# Side-chain substitutions in a minibinder against the ribonuclease P protein component

A surface that mixes exposed hydrocarbon with positive charge poses a double problem for a binder, which must cover the nonpolar groups without stripping water from charges that it cannot pair. The ribonuclease P protein component from Bacteriovoracales presents such a site, with phenylalanine, leucine and valine lying near lysine and arginine. A 71-residue minibinder was varied against it, each design being built on the current lead, the best sequence up to that point. All structures and changes in binding were computational predictions, not measurements.

Target sequence: MELNNSLKFNFPKNNRLLSAKDFSYLKEEALFVRSGLFLFFHKTSQKSDGKTRIGISISSKNCNAVKRNLLKRKIREFFRHSEFRDLNRDIVIVLNKRRFKSVEDSLLKIEADLNAGFKNISKS

Starting binder sequence: DEEDDEEEDRIYPELFQELMSMVAELLANPGADVDELKREAREIIREKGTPDVAEIMEDLFDTLIEMVQNQ

The two are predicted to dock like this:
């Protein structure tokens, strides 16, 4: 019997965002944005290469691994097709447990909540 | 509800910074006791946060520790 899946921080292929150097950099003065389903922790890119890097955290308590991977894929798909790929920011995106009701509800809100959050970040 | 969000918005960045500091400390000290760091993180999170904030930030910390340990 497989017990509860361990929560794993799943980043896209360019997720070098959270390397050892990134943690040292992020320990100071990271900024915070709340946007509906999502919490954003962000800071000017450590690499300073004009690119946005994202990390995605969704708790196993919200839904099973299949549904978590679906949500992560939808977030990454939004990001890859968005205007926010070149913000020069390192961003950690966390699902807000309090606002999460179901995967179906979340799928209806993902684009609006991500767009609002990234727009807020772009103005920093 | 929305009033809770405002309080939580103040707490989240503070806890995030504490967690990043603890991860950085682990990376700087390869011999550090990971289980002790996790216990300390949970104490700080639960002291400063609400139960909902604590659950989210504990999960985030566990994820960060796993990622560091797999490097």
């Amino acid at each position: 019997m497989e017990l509860n899946n361990s929560l794993k921080f799943n980043f896209p292929k360019n997720n070098r965002l959270l390397s050892a150097k990134d943690f040292s950099y992020l320990k100071e003065e990271a900024l915070f944005v709340r946007s509906g389903l999502f919490l954003f922790f962000h800071k000017t890119s450590q690499k300073s290469d004009g690119k946005t890097r994202i990390g995605i955290s969704i708790s196993s308590k919200n839904c099973n691994a299949v549904k978590r991977n679906l949500l992560k894929r939808k977030i990454r798909e939004f990001f890859r097709h968005s205007e926010f790929r070149d913000l020069n920011r390192d961003i950690v995106i966390v699902l807000n447990k309090r606002r999460f009701k179901s995967v179906e509800d979340s799928l209806l809100k993902i684009e609006a909540d991500l767009n609002a959050g990234f727009k807020n970040i772009s103005k920093s | 509800d929305e009033e809770d969000d405002e309080e939580e918005d103040r707490i989240y960045p503070e806890l995030f910074q504490e967690l990043m500091s603890m991860v950085a400390e682990l990376l700087a000290n390869p011999g550090a006791d990971v289980d002790e760091l996790k216990r300390e993180a949970r104490e700080i999170i639960r002291e400063k946060g609400t139960p909902d904030v604590a659950e989210i930030m504990e999960d985030l910390f566990d994820t960060l520790i796993e990622m560091v340990q797999n490097q």

The starting binder met the target through helices 1 and 3.

## Design 1: D4E/V23A

Both substitutions lay in binder helix 1, where D4 had grazed target R98 and V23 had rested against target F23. In the D4E/V23A variant, the predicted interaction with the target was strengthened, and it became the current lead.

Binder A23 still met target F23, while E4 had no steady partner. Elsewhere, binder F16 reached target L26 and binder T63 hydrogen-bonded to target S57, although binder D5 lost its salt bridge to target R34. The smaller alanine may have let the helices settle closer, but neither substitution was tested alone.

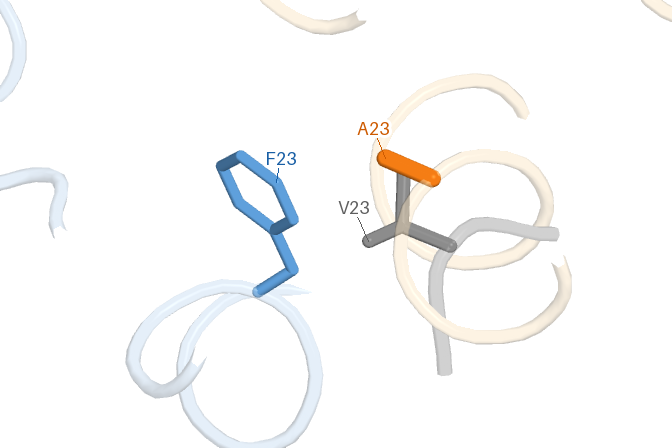
Binder V23A beside target F23, with the old side chain in gray, the new one in orange and the target in blue. In every panel, a dashed line is a polar contact in that particular model; a bond that most other predictions lack is treated as absent in the text.

## Design 2: E58R/L64N

In binder helix 3, E58 had only brushed target K61, whereas L64 had packed against target F23. With E58R/L64N, the modelled hold of the binder on the target loosened greatly.

No reliable pose emerged, so the new contacts were unknown. A polar amide beside a phenyl ring and an added positive charge near a lysine were both plausible penalties.

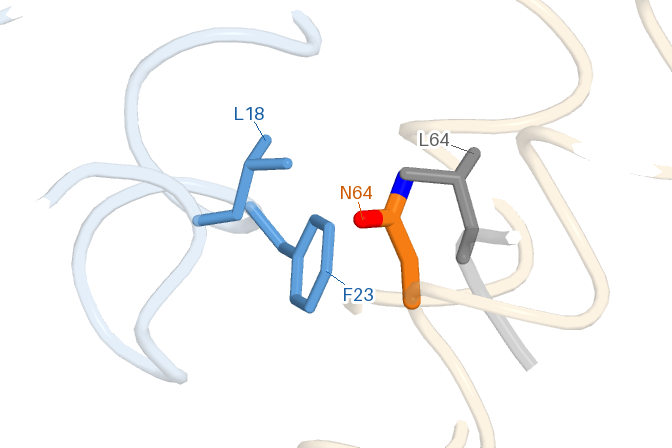
Binder L64N with target L18 and F23.

## Design 3: F16W/D59L

Binder F16, in helix 1, had sat among target L26, A30, F41 and V92. Binder D59, in helix 3, had touched target S59, formed salt bridges with K61 and K97, and hydrogen-bonded to N62. The sequence containing F16W/D59L was predicted to bind the target far more loosely.

The binder could not be placed with confidence. Tryptophan may have been too bulky for the hydrophobic patch, and leucine could supply none of aspartate's polar interactions.

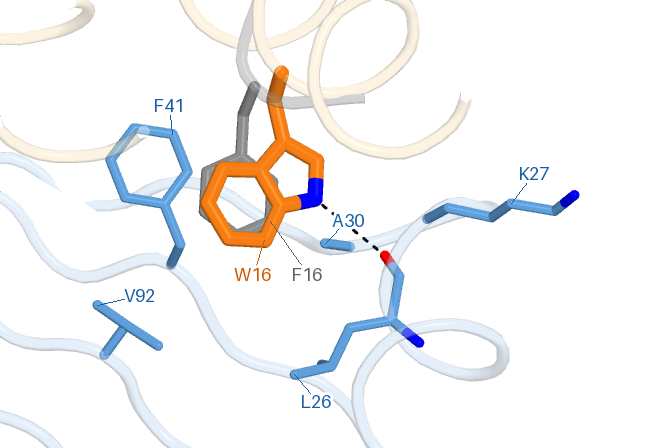
Binder F16W among target L26, K27, A30, F41 and V92.

## Design 4: F16P/I56A

This design replaced binder F16, which had covered the patch around target F41, and binder I56 in helix 3, which had contacted target L39 and N96. In the F16P/I56A variant, the computed interaction was severely weakened.

Its binding geometry was uncertain. Both substitutions removed nonpolar surface, and proline, which lacks a backbone amide hydrogen, may also have distorted helix 1.

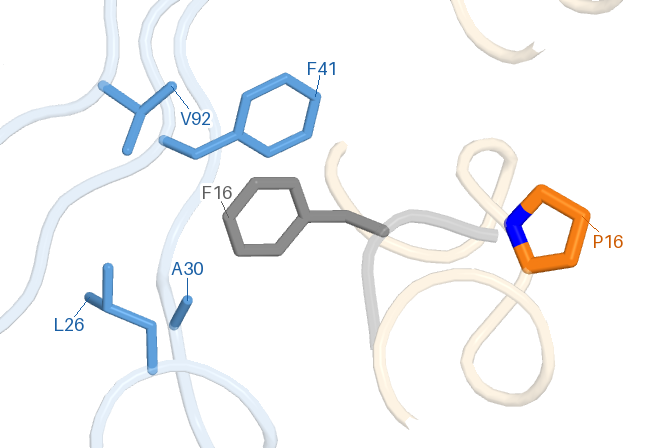
Binder F16P, superimposed on the current lead's pose, with target L26, A30, F41 and V92.

## Design 5: Y12T

Binder Y12, in helix 1, had lain across the target strand residues F32, L39 and F41. With Y12T, the predicted hold on the target loosened sharply.

This single substitution was enough to leave no dependable pose. Threonine was probably too short to cover the same surface, and its β-branched side chain is also less suited to a helix.

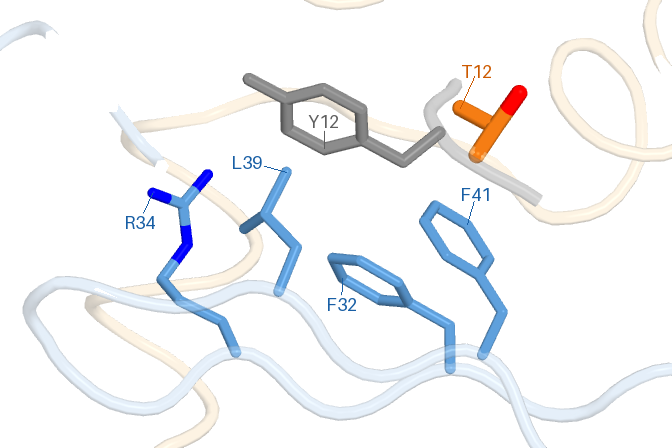
Binder Y12T, overlaid on the current lead's pose, with target F32, R34, L39 and F41.

## Design 6: Q17N/E55A

Binder Q17, in helix 1, had leaned on target K27, and binder E55, in helix 3, had formed a salt bridge with target K97. The sequence containing Q17N/E55A was expected to bind more loosely.

Binder N17 touched target K27 and E28 and hydrogen-bonded to the backbone of A30, but binder A55 scarcely reached target K97. Losing the charge pair may have outweighed the new hydrogen bond.

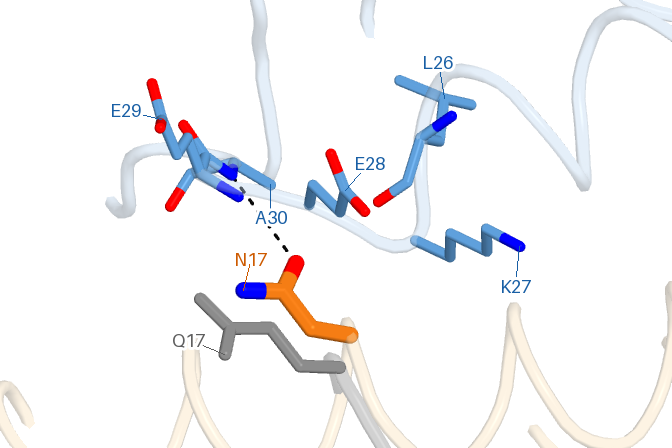
Binder Q17N alongside target residues L26 through A30.

## Design 7: D9S/F16Y

In binder helix 1, D9 had touched target F32 and paired with R34, while F16 had occupied the patch lined by target L26, A30, F41 and V92. In the D9S/F16Y variant, the modelled interaction was greatly weakened.

No trustworthy arrangement of the complex was obtained. Serine gave up the charge that had complemented the arginine, and tyrosine brought a hydroxyl to nonpolar surroundings; either could have contributed.

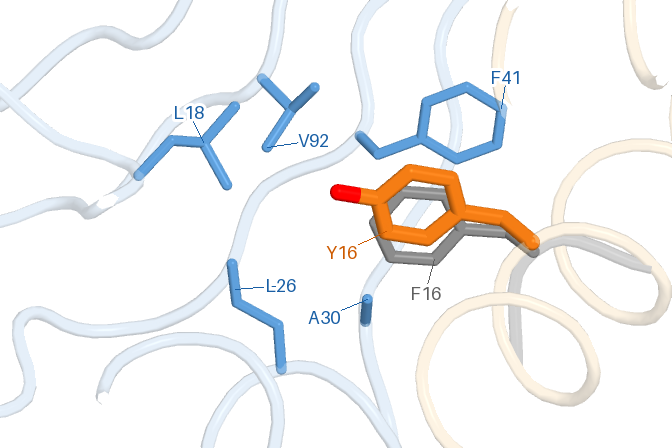
Binder F16Y, placed on the current lead's pose, with target L18, L26, A30, F41 and V92.

## Design 8: Y12H

Histidine replaced the binder tyrosine that had spanned target F32, L39 and F41. With Y12H, the computed hold of the binder became much looser.

The pose was too uncertain to assign contacts. Histidine is aromatic but smaller and more polar than tyrosine, so this result and Y12T together suggested a need for a broad hydrophobic face.

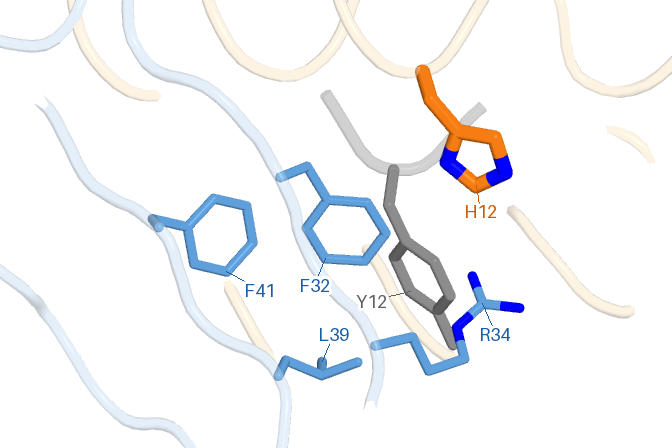
Binder Y12H near target F32, R34, L39 and F41.

## Design 9: A24L/L60I

Binder A24, in helix 1, had abutted target F23, and binder L60, in helix 3, had met target V94. The sequence containing A24L/L60I was predicted to bind much more loosely.

The complex had no well-defined pose. Leucine may have crowded a space suited to a methyl group, although a cost from β-branching at binder position 60 could not be excluded.

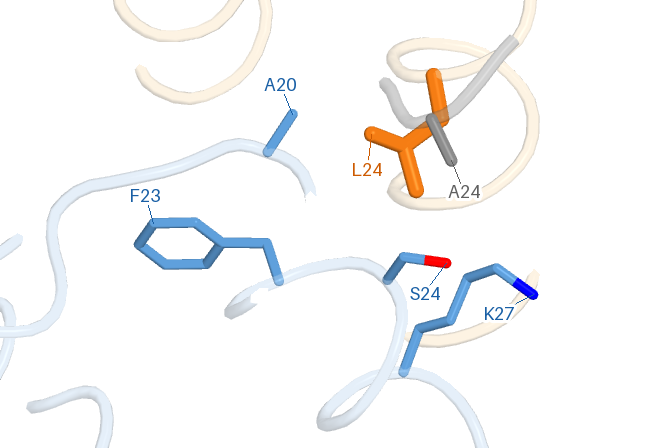
Binder A24L with target A20, F23, S24 and K27.

## Design 10: I56Y/M57W

Of these neighbours in binder helix 3, I56 had packed against target L39 and N96, and M57 had made marginal contact with target F41. In the I56Y/M57W variant, the predicted interaction was weakened by a wide margin.

The new side chains could not be located reliably at the interface. Two large adjacent rings may have kept the helix from seating against the target's strands.

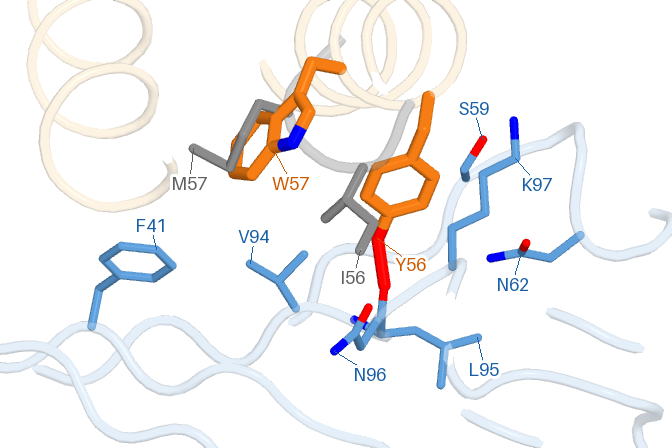
Binder I56Y/M57W with surrounding target residues, including F41, V94, N96 and K97.

## Design 11: F16Y/M20T

Binder F16 had contacted target L26, A30, F41 and V92, and binder M20, a helical turn away, had contacted target F23, L26 and K27. With F16Y/M20T, the modelled hold on the target loosened.

Binder Y16 retained only target A30 and F41, and binder T20 only target F23 and K27. Reduced packing on target L26 and V92 probably cost more than a new salt bridge from binder D5 to target R99 returned. The milder decline than with D9S/F16Y hinted that D9S had contributed there.

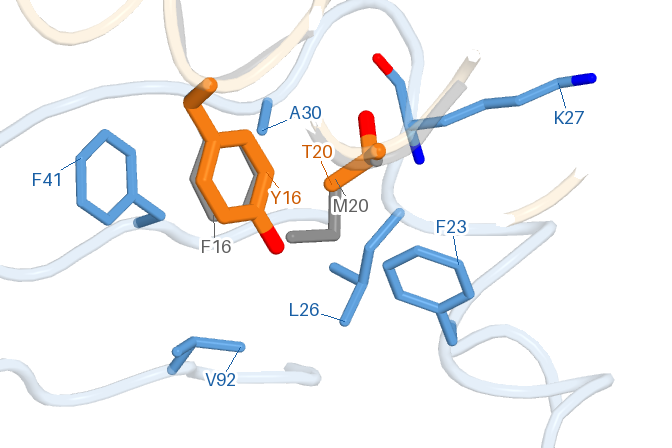
Binder F16Y/M20T with target F23, L26, K27, A30, F41 and V92.

## Design 12: T63E

Binder T63, in helix 3, had touched and hydrogen-bonded to target S57. The sequence containing T63E was predicted to bind more tightly, making D4E/V23A/T63E the current lead.

Binder E63 kept both interactions with target S57 and added a hydrogen bond to the backbone of target I58 and salt bridges to R68 and K72. The longer, charged side chain apparently reached partners unavailable to threonine, more than offsetting a lost contact between binder M67 and target F23.

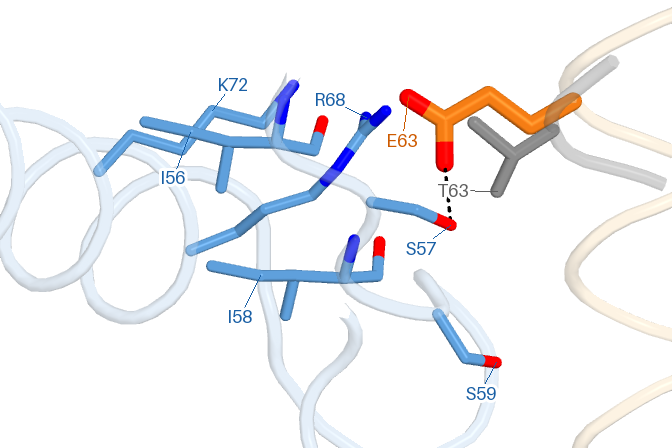
Binder T63E with target I56, S57, I58, S59, R68 and K72.

## Design 13: E4Q/M67A

Binder E4 had lain just within reach of target R98, and binder M67, late in helix 3, had rested on target L18. In the E4Q/M67A variant, the computed interaction was greatly weakened.

Binder Q4 packed against target R98, and binder A67 against target F23. Helix 3 gained contacts with target S60 and K61, but binder D52 lost its salt bridge to target R98, and binder I56 and M57 lost packing on target L39 and F41, respectively. This suggested an unfavourable shift of the helix, which could not be assigned to either substitution.

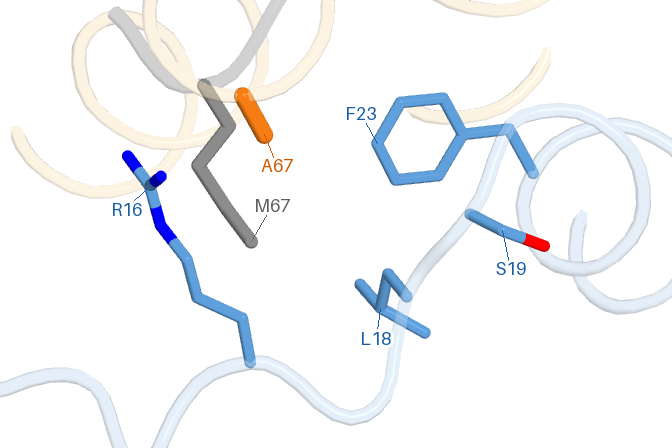
Binder M67A beside target R16, L18, S19 and F23.

## Design 14: F16M

Methionine replaced the binder ring that had nestled among target L26, A30, F41 and V92. With F16M, the predicted hold loosened drastically.

No credible pose remained. Because this substitution was made alone, it indicated that hydrophobicity was insufficient here; the flat, rigid shape of phenylalanine probably mattered as well.

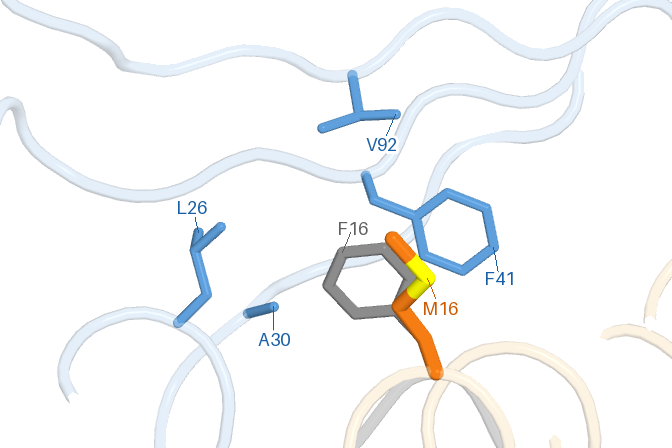
Binder F16M among target L26, A30, F41 and V92.

## Design 15: L27Y/M67I

Binder L27, late in helix 1, had touched target A20, and binder M67 had touched target L18. The sequence containing L27Y/M67I was expected to bind more tightly, and both substitutions joined the current lead.

Binder Y27 covered target A20 and K21, while binder I67 met target L18, S19 and F23. Broader packing at this end of the site was the likely benefit, although the share of each substitution was unresolved.

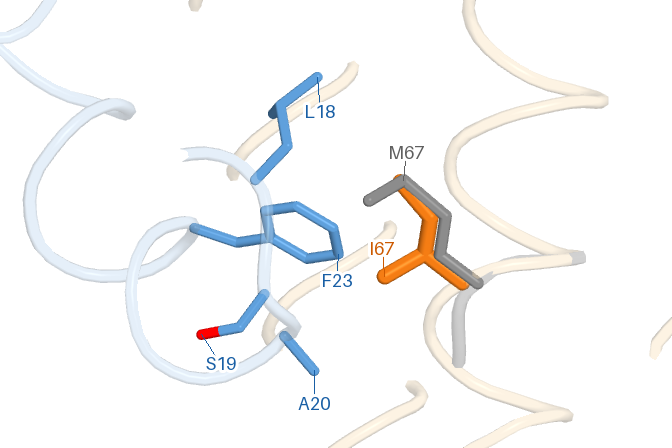
Binder M67I with target L18, S19, A20 and F23.

## Design 16: Y12F/L60F

Binder Y12 had covered target F32, L39 and F41, whereas binder L60 had only skimmed target S57 and V94 in the current lead. In the Y12F/L60F variant, the predicted interaction was essentially preserved, and neither substitution was carried forward.

Binder F12 kept the tyrosine's partners, and binder F60 packed against target S57, V92 and V94. Binder Q17, however, lost its contact with target E28 and its hydrogen bond to the backbone of E29, so gains and losses may have cancelled.

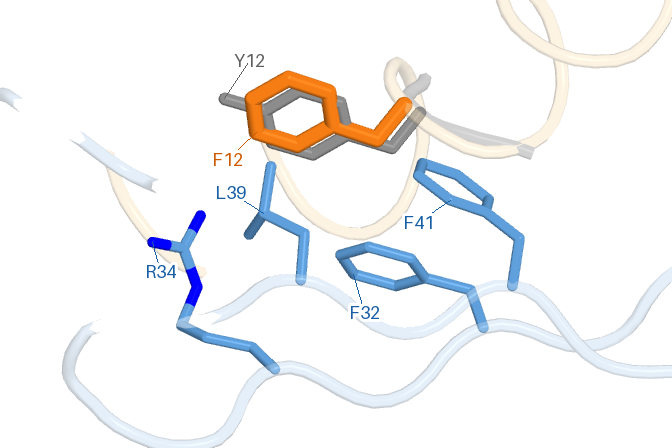
Binder Y12F with target F32, R34, L39 and F41.

## Design 17: M20A/E63V

Binder M20 had lain against target F23, L26 and K27. Binder E63 had hydrogen-bonded to target S57 and the I58 backbone and paired with target K72. With M20A/E63V, the modelled hold on the target loosened greatly.

Binder A20 touched only target K27, and binder V63 merely packed against target S57. Binder F16 also lost target V92, and binder Q17 its hydrogen bond to target E29. The combined loss of nonpolar packing and polar anchoring probably explained the decline.

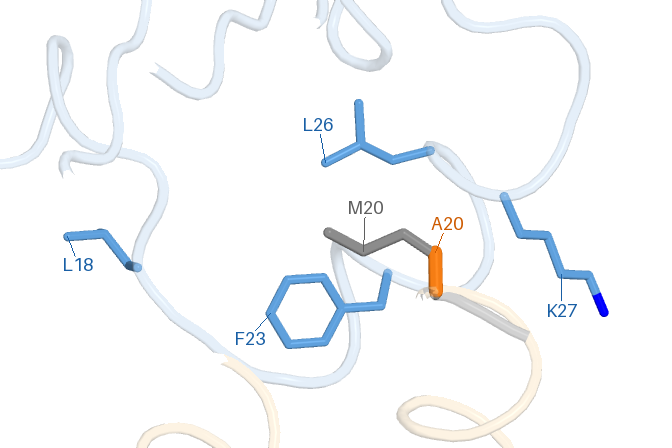
Binder M20A near target L18, F23, L26 and K27.

## Design 18: Y12F

This substitution removed only the hydroxyl from the binder ring that had rested on target F32, L39 and F41. The sequence containing Y12F was predicted to bind about as tightly as the current lead, which was retained.

Binder F12 packed against the same residues. Set beside Y12T and Y12H, this implied that the six-membered ring mattered and the hydroxyl was dispensable.

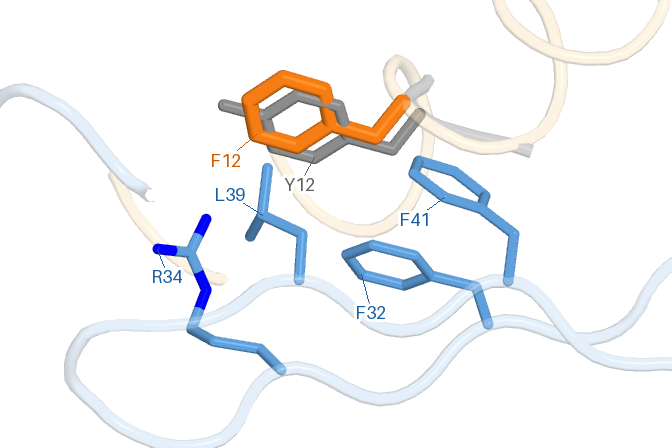
Binder Y12F against target F32, R34, L39 and F41.

## The D4E/V23A/L27Y/T63E/M67I binder

The best sequence overall was design 15. Its predicted binding was far better than that of the starting binder, and its interface was modelled with confidence.

Final binder sequence: DEEEDEEEDRIYPELFQELMSMAAELYANPGADVDELKREAREIIREKGTPDVAEIMEDLFDELIEIVQNQ

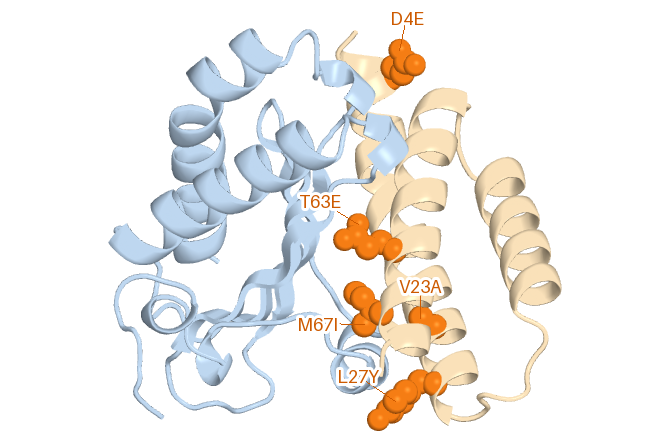
The final complex, with the target in pale blue, the binder in pale orange and the side chains that differ from the start as orange spheres.

The predictions favoured a hydrophobic core on binder helix 1: tyrosine or phenylalanine at position 12 over target F32, L39 and F41, and phenylalanine at position 16 against target L26, A30, F41 and V92. Around target F23, they favoured binder methionine at 20, small residues at 23 and 24, leucine at 64 and isoleucine at 67, with tyrosine at 27 nearby, although all of this evidence came from paired substitutions.

Around that core, the predictions favoured acidic side chains facing the target's basic residues. Binder glutamate at 63, reaching target S57, I58 and K72, was the clearest case, and paired substitutions were consistent with keeping binder D9, E55 and D59 opposite target R34, K97 and K61. The changes to avoid were smaller, polar residues at binder position 12, any of the tested replacements at 16 and, less certainly, added bulk at 24, 56 or 57 and the removal of carboxylates engaged in salt bridges.